# Designing an antibody Fv against a Cellvibrionales dUTP diphosphatase

This site on dUTP diphosphatase from Cellvibrionales mixes acidic loops, lysine-bearing strands and scattered hydrophobic side chains. A binder has to cover the nonpolar patches while compensating the charged groups for the water it displaces.

Target sequence: MATIKFKRLGEHGLPLPSRGNEFAAGVDMAYAGESTVIAAGQRKLLKSGFSVMLPAGHYGRIAPRSGLAYKHGIDVMAGVIDIDYRGEVGIILYNTSEKDFIVSFGDKIAQLVVEAISYASPELVDELPETDRGEGGYGSTGHSVLA

Starting Fv: VH: QVQLQESGAELVRPGASVKLSCKASGYTFTLYNINWVKQRPGQGLEWIGNIEVFYDDTNYNQKFKDKATLTVDKSSNTAYIQLSSPTSEDSAVYYCTRWDGGKRYWGQGTTLTVSA VL: DIQLTQSPALMSASPGEKVTMTCSASSSIKSVYWYQQKPRSSPKPWIYLTSNLASGVPARFSGSGSGTSYSLTISSMEAEDAATYYCQQEYLPPHTFGGGTKLELK

The two are predicted to dock like this:
Amino acid sequence: MATIKFKRLGEHGLPLPSRGNEFAAGVDMAYAGESTVIAAGQRKLLKSGFSVMLPAGHYGRIAPRSGLAYKHGIDVMAGVIDIDYRGEVGIILYNTSEKDFIVSFGDKIAQLVVEAISYASPELVDELPETDRGEGGYGSTGHSVLA
Amino acid sequence: QVQLQESGAELVRPGASVKLSCKASGYTFTLYNINWVKQRPGQGLEWIGNIEVFYDDTNYNQKFKDKATLTVDKSSNTAYIQLSSPTSEDSAVYYCTRWDGGKRYWGQGTTLTVSA
Amino acid sequence: DIQLTQSPALMSASPGEKVTMTCSASSSIKSVYWYQQKPRSSPKPWIYLTSNLASGVPARFSGSGSGTSYSLTISSMEAEDAATYYCQQEYLPPHTFGGGTKLELK
């Protein structure tokens, strides 16, 4: 079974990132910096305190935590972590709400989802093969199973 | 190794603005905040404020909001505290610090003396 | 602002005595940090995240607590432990310190 390897940066005492349970898609990522405020409508790059090595054939995606998104309007901007990135994992939080959001050391602020990906090379072609859908996107195959 | 090298002791007259420095080394300067702490002789520690170096954002203890101005020079990895209109109450040791969740690194302290 | 109140402000202990000092927060916090300071020296990191000893700190020291109530304990006082101990919170700005507990050798 593939593993996600984490390297601790600095001397913070945060535990190894982990899943909330065996079925959780992402590994919870905590804030490793001094408490700070993300003002209403603003964004900040937050420290995770770790760098990561992802398994072959995967990339990392920093994803929002549903509780923060729903209760506090906190989203994640960007968040693609390429397999060869060895810098500190940064978490860009965007505060969509009208209230300031306080982030304290050790708060779980995002999750890391390790996603399998194809590295298929782009190729320019003159034509694409025909399909039943053709150019008829946006409901071209019908709007109901009750045709 | 993380090091915070503070400027030397200062003797100033009341009202003569003063600027103390803290040169950081051994880490990536923009990735950590710099905090300033005041200690008067025989008294405890007071958190003055910090500067979020990446953003140039400052956070002040309200007590010091009109007294202290925190700045950084990213090109020289140096943080500054400027004290406006110093009085005898500002005579103290001023520490710069960096915190990383587990350990706070302290400069050696700069003694400021404001003489009448 | 979160205020930290240290008790006692001053205490004495003989070699071998158990020492306990407290740090109380005006509202709930997640952890405290302790510093040891001796005269003419900068404060030294002593205990972080409530209970973890900083590098070089003797095992006779321990930290505990949660919520609003925290403590530092020395299981058996030694002469070198005479110092002033400060607690600090890093939970909410301003990152306040307690007033200190001065521990003297009796």
């Amino acid at each position: 079974m593939a593993t996600i390897k984490f390297k601790r940066l600095g001397e913070h005492g945060l535990p190894l990132p982990s899943r909330g349970n065996e079925f959780a898609a992402g590994v919870d990522m905590a804030y490793a910096g001094e408490s700070t405020v993300i003002a209403a409508g603003q964004r900040k790059l937050l420290k995770s305190g770790f760098s990561v090595m992802l398994p072959a054939g995967h990339y990392g995606r920093i994803a929002p935590r549903s509780g923060l998104a729903y209760k506090h309007g906190i989203d994640v901007m960007a968040g693609v972590i390429d397999i060869d990135y060895r810098g500190e994992v940064g978490i860009i939080l965007y505060n969509t709400s009208e209230k300031d959001f306080i982030v304290s050391f050790g708060d779980k602020i995002a999750q890391l989802v390790v996603e399998a990906i194809s590295y298929a090379s782009p190729e320019l072609v003159d034509e694409l093969p025909e399909t039943d859908r053709g150019e008829g996107g946006y409901g071209s195959t019908g709007h109901s199973v009750l045709a | 190794q993380v090091q915070l090298q503070e400027s030397g002791a200062e003797l100033v007259r009341p009202g003569a603005s003063v600027k103390l420095s803290c040169k950081a080394s051994g880490y990536t300067f923009t990735l950590y905040n710099i905090n300033w702490v005041k200690q008067r002789p025989g008294q405890g520690l007071e958190w003055i404020g910090n500067i979020e170096v990446f953003y140039d954002d400052t956070n002040y203890n309200q007590k010091f909001k009109d007294k202290a101005t925190l700045t950084v020079d990213k090109s020289s990895n140096t943080a500054y505290i400027q004290l406006s209109s110093p009085t005898s109450e500002d005579s103290a040791v001023y520490y710069c610090t960096r915190w990383d969740g587990g350990k706070r690194y302290w400069g050696q302290g700069t003694t400021l003396t404001v003489s009448a | 602002d979160i205020q930290l109140t240290q008790s006692p402000a001053l205490m004495s202990a003989s070699p071998g005595e158990k020492v306990t000092m407290t740090c109380s927060a005006s509202s709930s916090i997640k952890s405290v940090y302790w510093y040891q300071q001796k005269p003419r020296s900068s404060p030294k990191p002593w205990i972080y995240l409530t209970s973890n000893l900083a590098s070089g700190v003797p095992a006779r020291f321990s930290g505990s607590g949660s919520g609003t109530s925290y403590s530092l304990t020395i299981s058996s006082m030694e002469a070198e432990d005479a110092a002033t101990y400060y607690c600090q919170q890093e939970y909410l700005p301003p990152h306040t310190f307690g007033g200190g507990t001065k521990l003297e050798l009796k």

Every statement about binding here rests on a prediction, with structures and outcomes alike computed rather than measured. Numbering runs sequentially along each chain, not by an antibody scheme, and binder residues are marked heavy or light. Each design is compared with the working design, the best so far, which is initially the starting Fv.

## 1. Heavy Tyr105Phe

Heavy Tyr105, in CDR-H3, only grazes target Glu11. For the Tyr105Phe variant, predicted binding strength persists. Phenylalanine makes no steady target contact, suggesting that the hydroxyl contributes little. The swap is not kept.

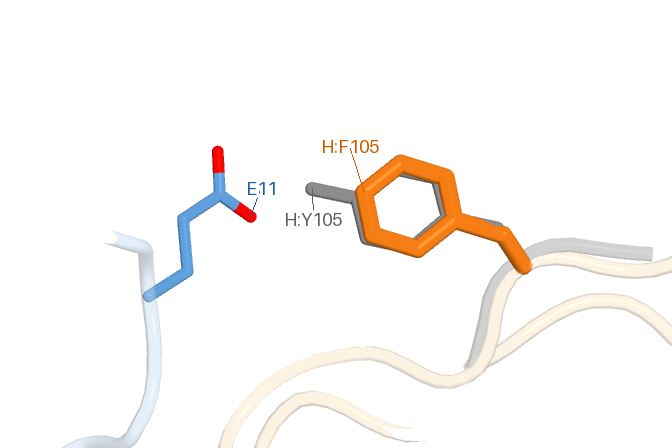
Heavy Tyr105Phe beside target Glu11, with the old side chain gray, the new one orange and target residues blue. These views use one predicted model apiece and draw its polar contacts as dashes; the text follows the consensus of the predictions, so the two can differ.

## 2. Heavy Glu52Asp

Heavy Glu52, in CDR-H2, hydrogen-bonds to target Thr36 and forms a salt bridge with target Lys44. Shortening it to aspartate is predicted to make little difference to binding. The pose shifts and the acid pairs with target Lys47, so one salt bridge may substitute for another. Glutamate stays.

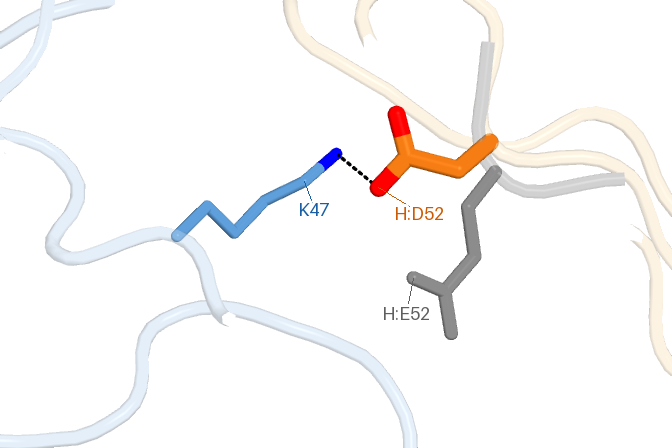
Heavy Glu52Asp with target Lys47, the old binder laid onto the new pose.

## 3. Light Tyr33Asp

Light Tyr33, in CDR-L1, brushes target Phe105. The computed verdict on Tyr33Asp is unchanged binding. Aspartate finds no lasting partner, and light Leu49 leaves target Gly13. Both lost contacts seem peripheral, and the working design stands.

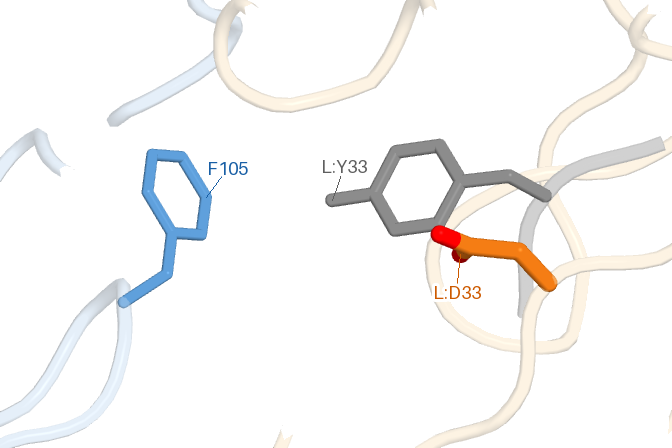
Light Tyr33Asp with target Phe105.

## 4. Heavy Asn35Tyr

Heavy Asn35, in CDR-H1, hydrogen-bonds to target Glu34, as do heavy Asn33 and Asn50. For the Tyr35 variant, predicted binding strength shrinks sharply. No reliable pose emerges, but a bulky ring plausibly cannot fit where a small amide meets the carboxylate. The swap is dropped.

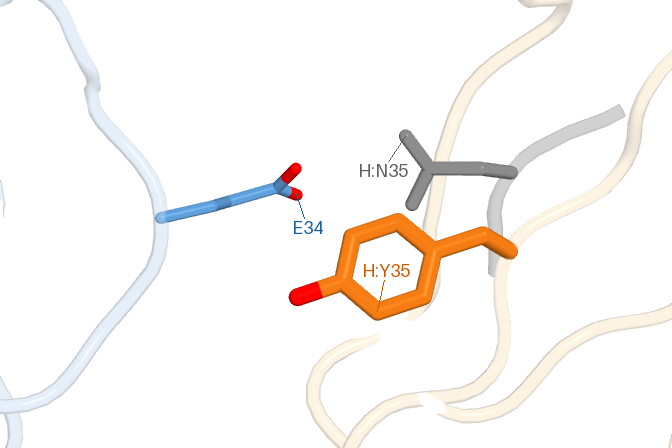
Heavy Asn35Tyr with target Glu34.

## 5. Heavy Trp99Ser and Asp100Gln, light Pro93Asn and His95Ser

In CDR-H3, heavy Trp99 lies against target Glu34 and Phe105, while heavy Asp100 hydrogen-bonds to the backbone of target Glu11, close to its like charge. In CDR-L3, light Pro93 meets target Ser35 and light His95 meets target Glu34.

Together, these swaps are expected to impair binding severely, and none is kept. The complex cannot be modelled with confidence. Losing several rings may strip away the surface that fits around target Glu34, though no single swap can be blamed.

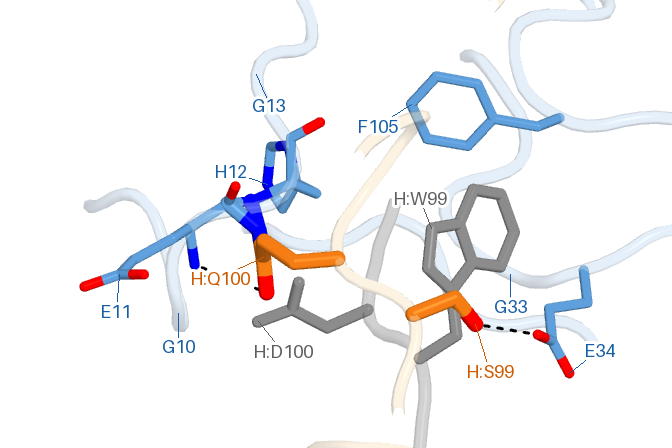
Heavy Asp100Gln and Trp99Ser with target residues including Glu11, Glu34 and Phe105.

## 6. Light Leu92Phe

Light Leu92, in CDR-L3, rests against target Ile102. The verdict on Leu92Phe is unchanged predicted binding. The ring gives up that contact and only skims target Ser35, so this packing appears dispensable. Leucine stays.

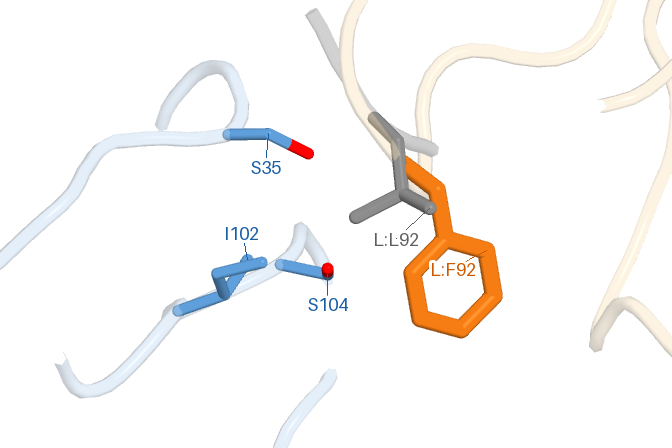
Light Leu92Phe with target Ser35, Ile102 and Ser104.

## 7. Heavy Gly101Ser

Heavy Gly101, in CDR-H3, lightly touches target His12 and Phe105. With serine, modelled binding strength persists. The new side chain sits more firmly against both, but the pose shifts and heavy Glu52 loses its bonds to target Thr36 and Lys44. Gains and losses may cancel, and the swap is set aside.

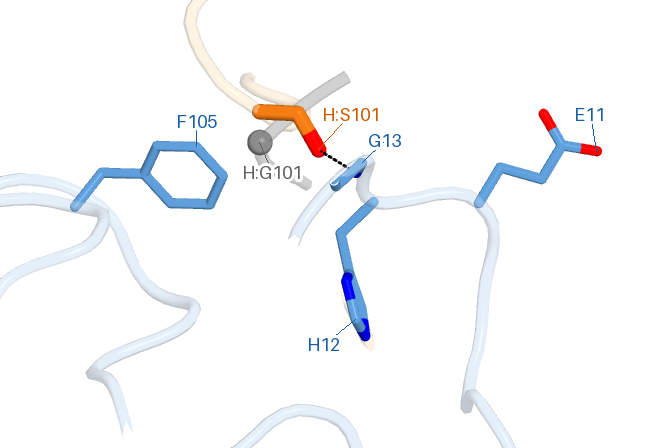
Heavy Gly101Ser with target Glu11, His12, Gly13 and Phe105.

## 8. Heavy Asn33Lys

Heavy Asn33, in CDR-H1, lies against target Glu34 and hydrogen-bonds to it. Asn33Lys is predicted to impair binding and is dropped. There is no dependable pose to inspect. Despite its complementary charge, lysine may be too long to reproduce the amide's geometry.

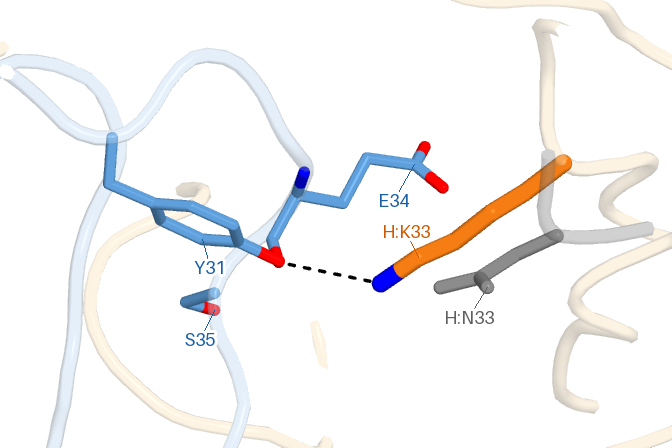
Heavy Asn33Lys with target Tyr31, Glu34 and Ser35.

## 9. Light Glu90His

Light Glu90, in CDR-L3, holds its negative charge near target Glu34 and hydrogen-bonds through its backbone to target Ser35. The computed verdict on Glu90His is unchanged binding. Histidine settles against target Glu34, but light Lys30 loses its salt bridge to target Asp107, perhaps offsetting any relief from repulsion. The swap is not adopted.

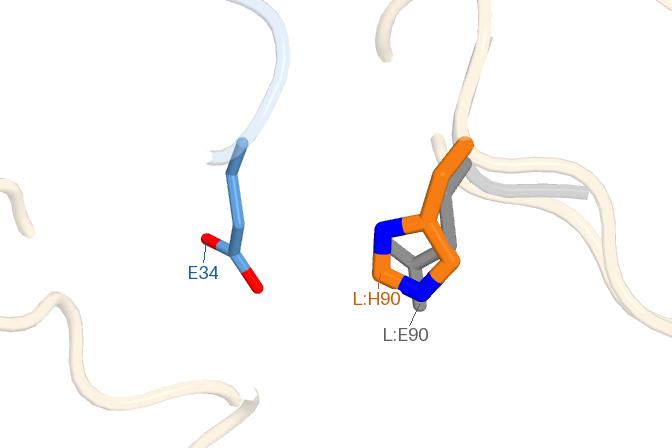
Light Glu90His with target Glu34.

## 10. Light His95Phe

Light His95, in CDR-L3, sits against target Glu34. For the His95Phe variant, predicted binding strength grows, and it becomes the working design. Phenylalanine covers both target Glu34 and Ser35, while light Tyr91 trades a hydrogen bond to target Ser104 for contact with target Ile102. The slightly larger, nonpolar ring probably fills this space better.

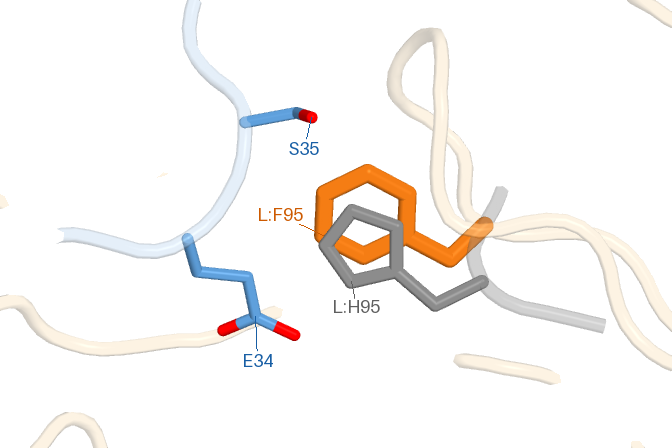
Light His95Phe with target Glu34 and Ser35.

## 11. Heavy Thr30Asp

Heavy Thr30, in CDR-H1, just reaches target Lys47. Thr30Asp is expected to make no real difference to binding. Aspartate forms no steady contact, so it presumably sits too far out to exploit the lysine's charge. Threonine stays.

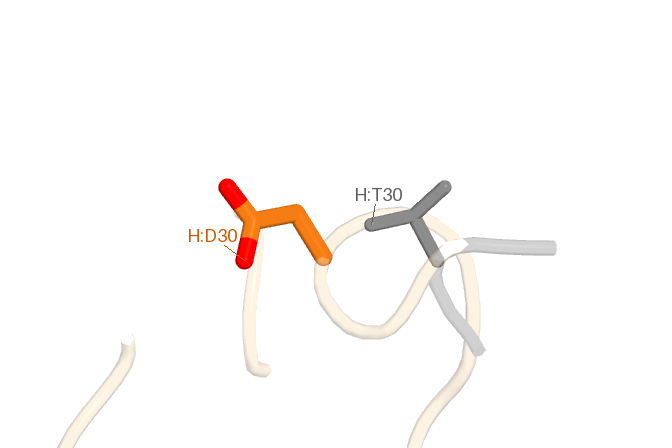
Heavy Thr30Asp, with no target residue near enough to draw.

## 12. Heavy Asp100His

In the working design, heavy Asp100 of CDR-H3 places its carboxylate near that of target Glu11. The verdict on Asp100His is improved predicted binding, and the swap is carried forward.

Histidine lies along target Gly10, Glu11 and His12, hydrogen-bonding to the backbone of the latter two. Relief of repulsion, perhaps helped by this fit, appears to outweigh the loss of heavy Glu52's bonds to target Thr36 and Lys44.

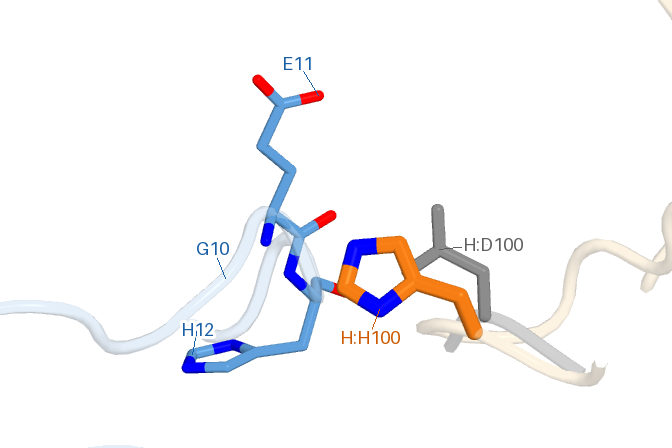
Heavy Asp100His with target Gly10, Glu11 and His12.

## 13. Light Glu90Asn

Light Glu90 still sits near target Glu34, with its backbone bonded to target Ser35. For the Glu90Asn variant, computed binding strength shrinks, so the swap is dropped. Asparagine keeps the backbone bond and hydrogen-bonds to target Glu34, but the pose shifts and heavy Asp57 loses its salt bridge to target Lys44. An attractive local contact may come at the expense of the wider fit.

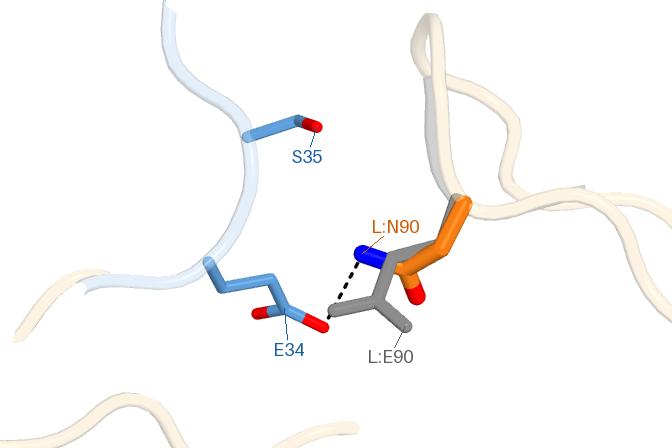
Light Glu90Asn with target Glu34 and Ser35.

## 14. Heavy Tyr55Asn and Trp99Phe, light Ala54Phe and Glu90Ala

Heavy Tyr55, in CDR-H2, leans on target Leu45 and Lys47, and heavy Trp99 spans target Ala32, Gly33, Glu34 and Phe105. Light Ala54, in CDR-L2, has no steady target contact, while light Glu90 remains beside target Glu34 and Ser35. The combination is predicted to improve binding and becomes the working design.

Heavy Asn55 hydrogen-bonds to the backbone of target Leu45, and heavy Phe99 retains contact with target Gly33, Glu34 and Phe105. Light Phe54 stays clear of the target, and light Ala90 removes a like charge while merely brushing target Ser35. Heavy Glu52 also regains its bonds. Less repulsion and a better fit along the strands are plausible causes, but no swap is tested alone.

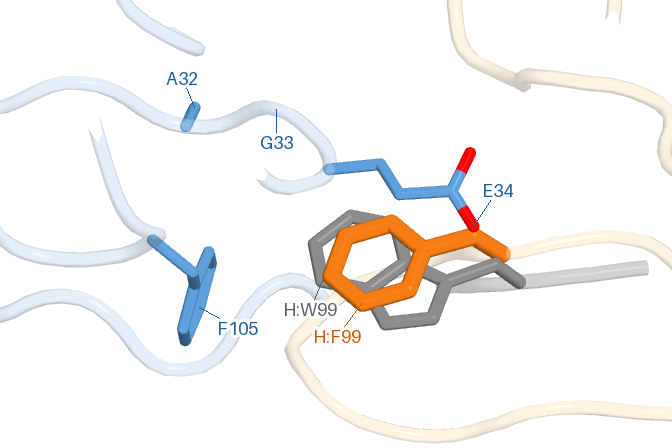
Heavy Trp99Phe with target Ala32, Gly33, Glu34 and Phe105.

## 15. Heavy Leu31Tyr, Asn50Phe, Phe54Tyr and Arg104Met

Heavy Leu31, in CDR-H1, touches target Leu9 and bonds through its backbone to target Lys47. In CDR-H2, heavy Asn50 hydrogen-bonds to target Glu34, and heavy Phe54 covers target Leu45, Leu46, Lys47, Glu88 and Gly90. Heavy Arg104, in CDR-H3, forms a salt bridge with target Glu34. The computed verdict on these swaps is greatly reduced binding, and none is kept.

Both tyrosines preserve much of the earlier contact, but heavy Phe50 only grazes the target and heavy Met104 disengages. Depriving target Glu34 of a hydrogen bond and a countercharge is the likeliest cause, although the effects cannot be separated.

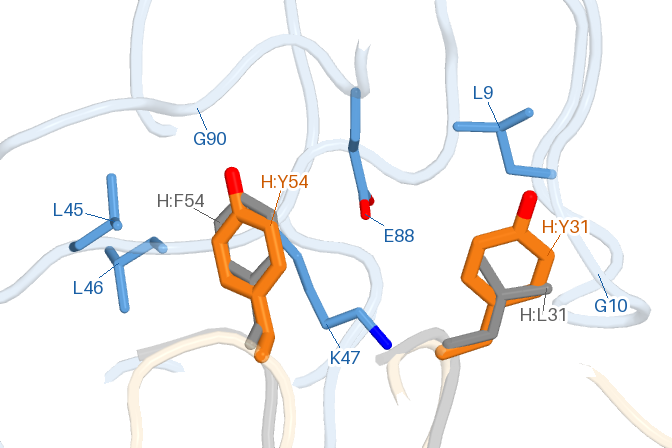
Heavy Phe54Tyr and Leu31Tyr with target residues including Leu9, Gly10, Leu45, Lys47 and Glu88.

## 16. Heavy Phe99Lys

Heavy Phe99 lies across target Gly33, Glu34 and Phe105. For the Phe99Lys variant, predicted binding strength shrinks. Lysine touches only target Glu34 and forms no salt bridge, which suggests that aromatic surface matters more here than positive charge. Phenylalanine stays.

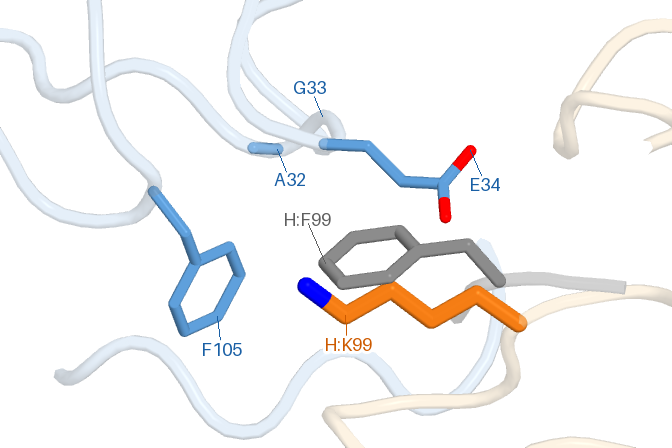
Heavy Phe99Lys with target Ala32, Gly33, Glu34 and Phe105.

## 17. Heavy His100Lys

Heavy His100 follows the target loop from Gly10 to His12 and bonds to its backbone. His100Lys is expected to leave binding about the same. Lysine exchanges those bonds for a salt bridge with target Glu11, so the advantage both residues share may be the absence of a negative charge. Histidine stays.

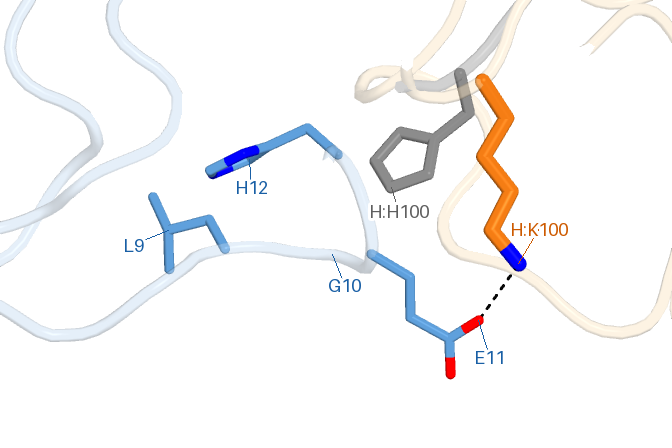
Heavy His100Lys with target Leu9, Gly10, Glu11 and His12.

## The final design and what the target wants

Design 14 is the best overall, with a confidently modelled interface and far better predicted binding than the start. It carries heavy Tyr55Asn, Trp99Phe and Asp100His, and light Ala54Phe, Glu90Ala and His95Phe.

Final Fv: VH: QVQLQESGAELVRPGASVKLSCKASGYTFTLYNINWVKQRPGQGLEWIGNIEVFNDDTNYNQKFKDKATLTVDKSSNTAYIQLSSPTSEDSAVYYCTRFHGGKRYWGQGTTLTVSA VL: DIQLTQSPALMSASPGEKVTMTCSASSSIKSVYWYQQKPRSSPKPWIYLTSNLFSGVPARFSGSGSGTSYSLTISSMEAEDAATYYCQQAYLPPFTFGGGTKLELK

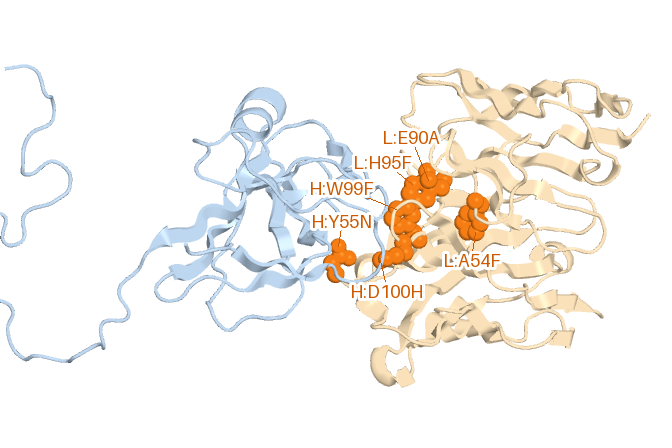
The final complex, with the target pale blue, the binder pale orange and side chains that differ from the start as orange spheres.

The predictions favor a binder organized around target Glu34, with compact amides at heavy 33, 35 and 50, arginine at heavy 104, and aromatic rings at heavy 99 and light 95. Support for heavy 50 and 104 comes only from contacts and a combined design. Beside target Glu11, the predictions favor histidine or lysine over aspartate at heavy 100.

Along the target strands, the favored design places heavy Phe54 and Asn55 against target Leu45, and the acids heavy Glu52 and Asp57 against target Lys44. Alanine is accommodated at light 90, although removing that charge with histidine or asparagine brings no predicted gain. The peripheral swaps at heavy 30 and 105 and light 33 and 92 change little.

The predictions argue against bulky rings in place of the amides around target Glu34, against stripping out the neighbouring aromatics, and against putting lysine at heavy 33 or 99 simply because an acid is near.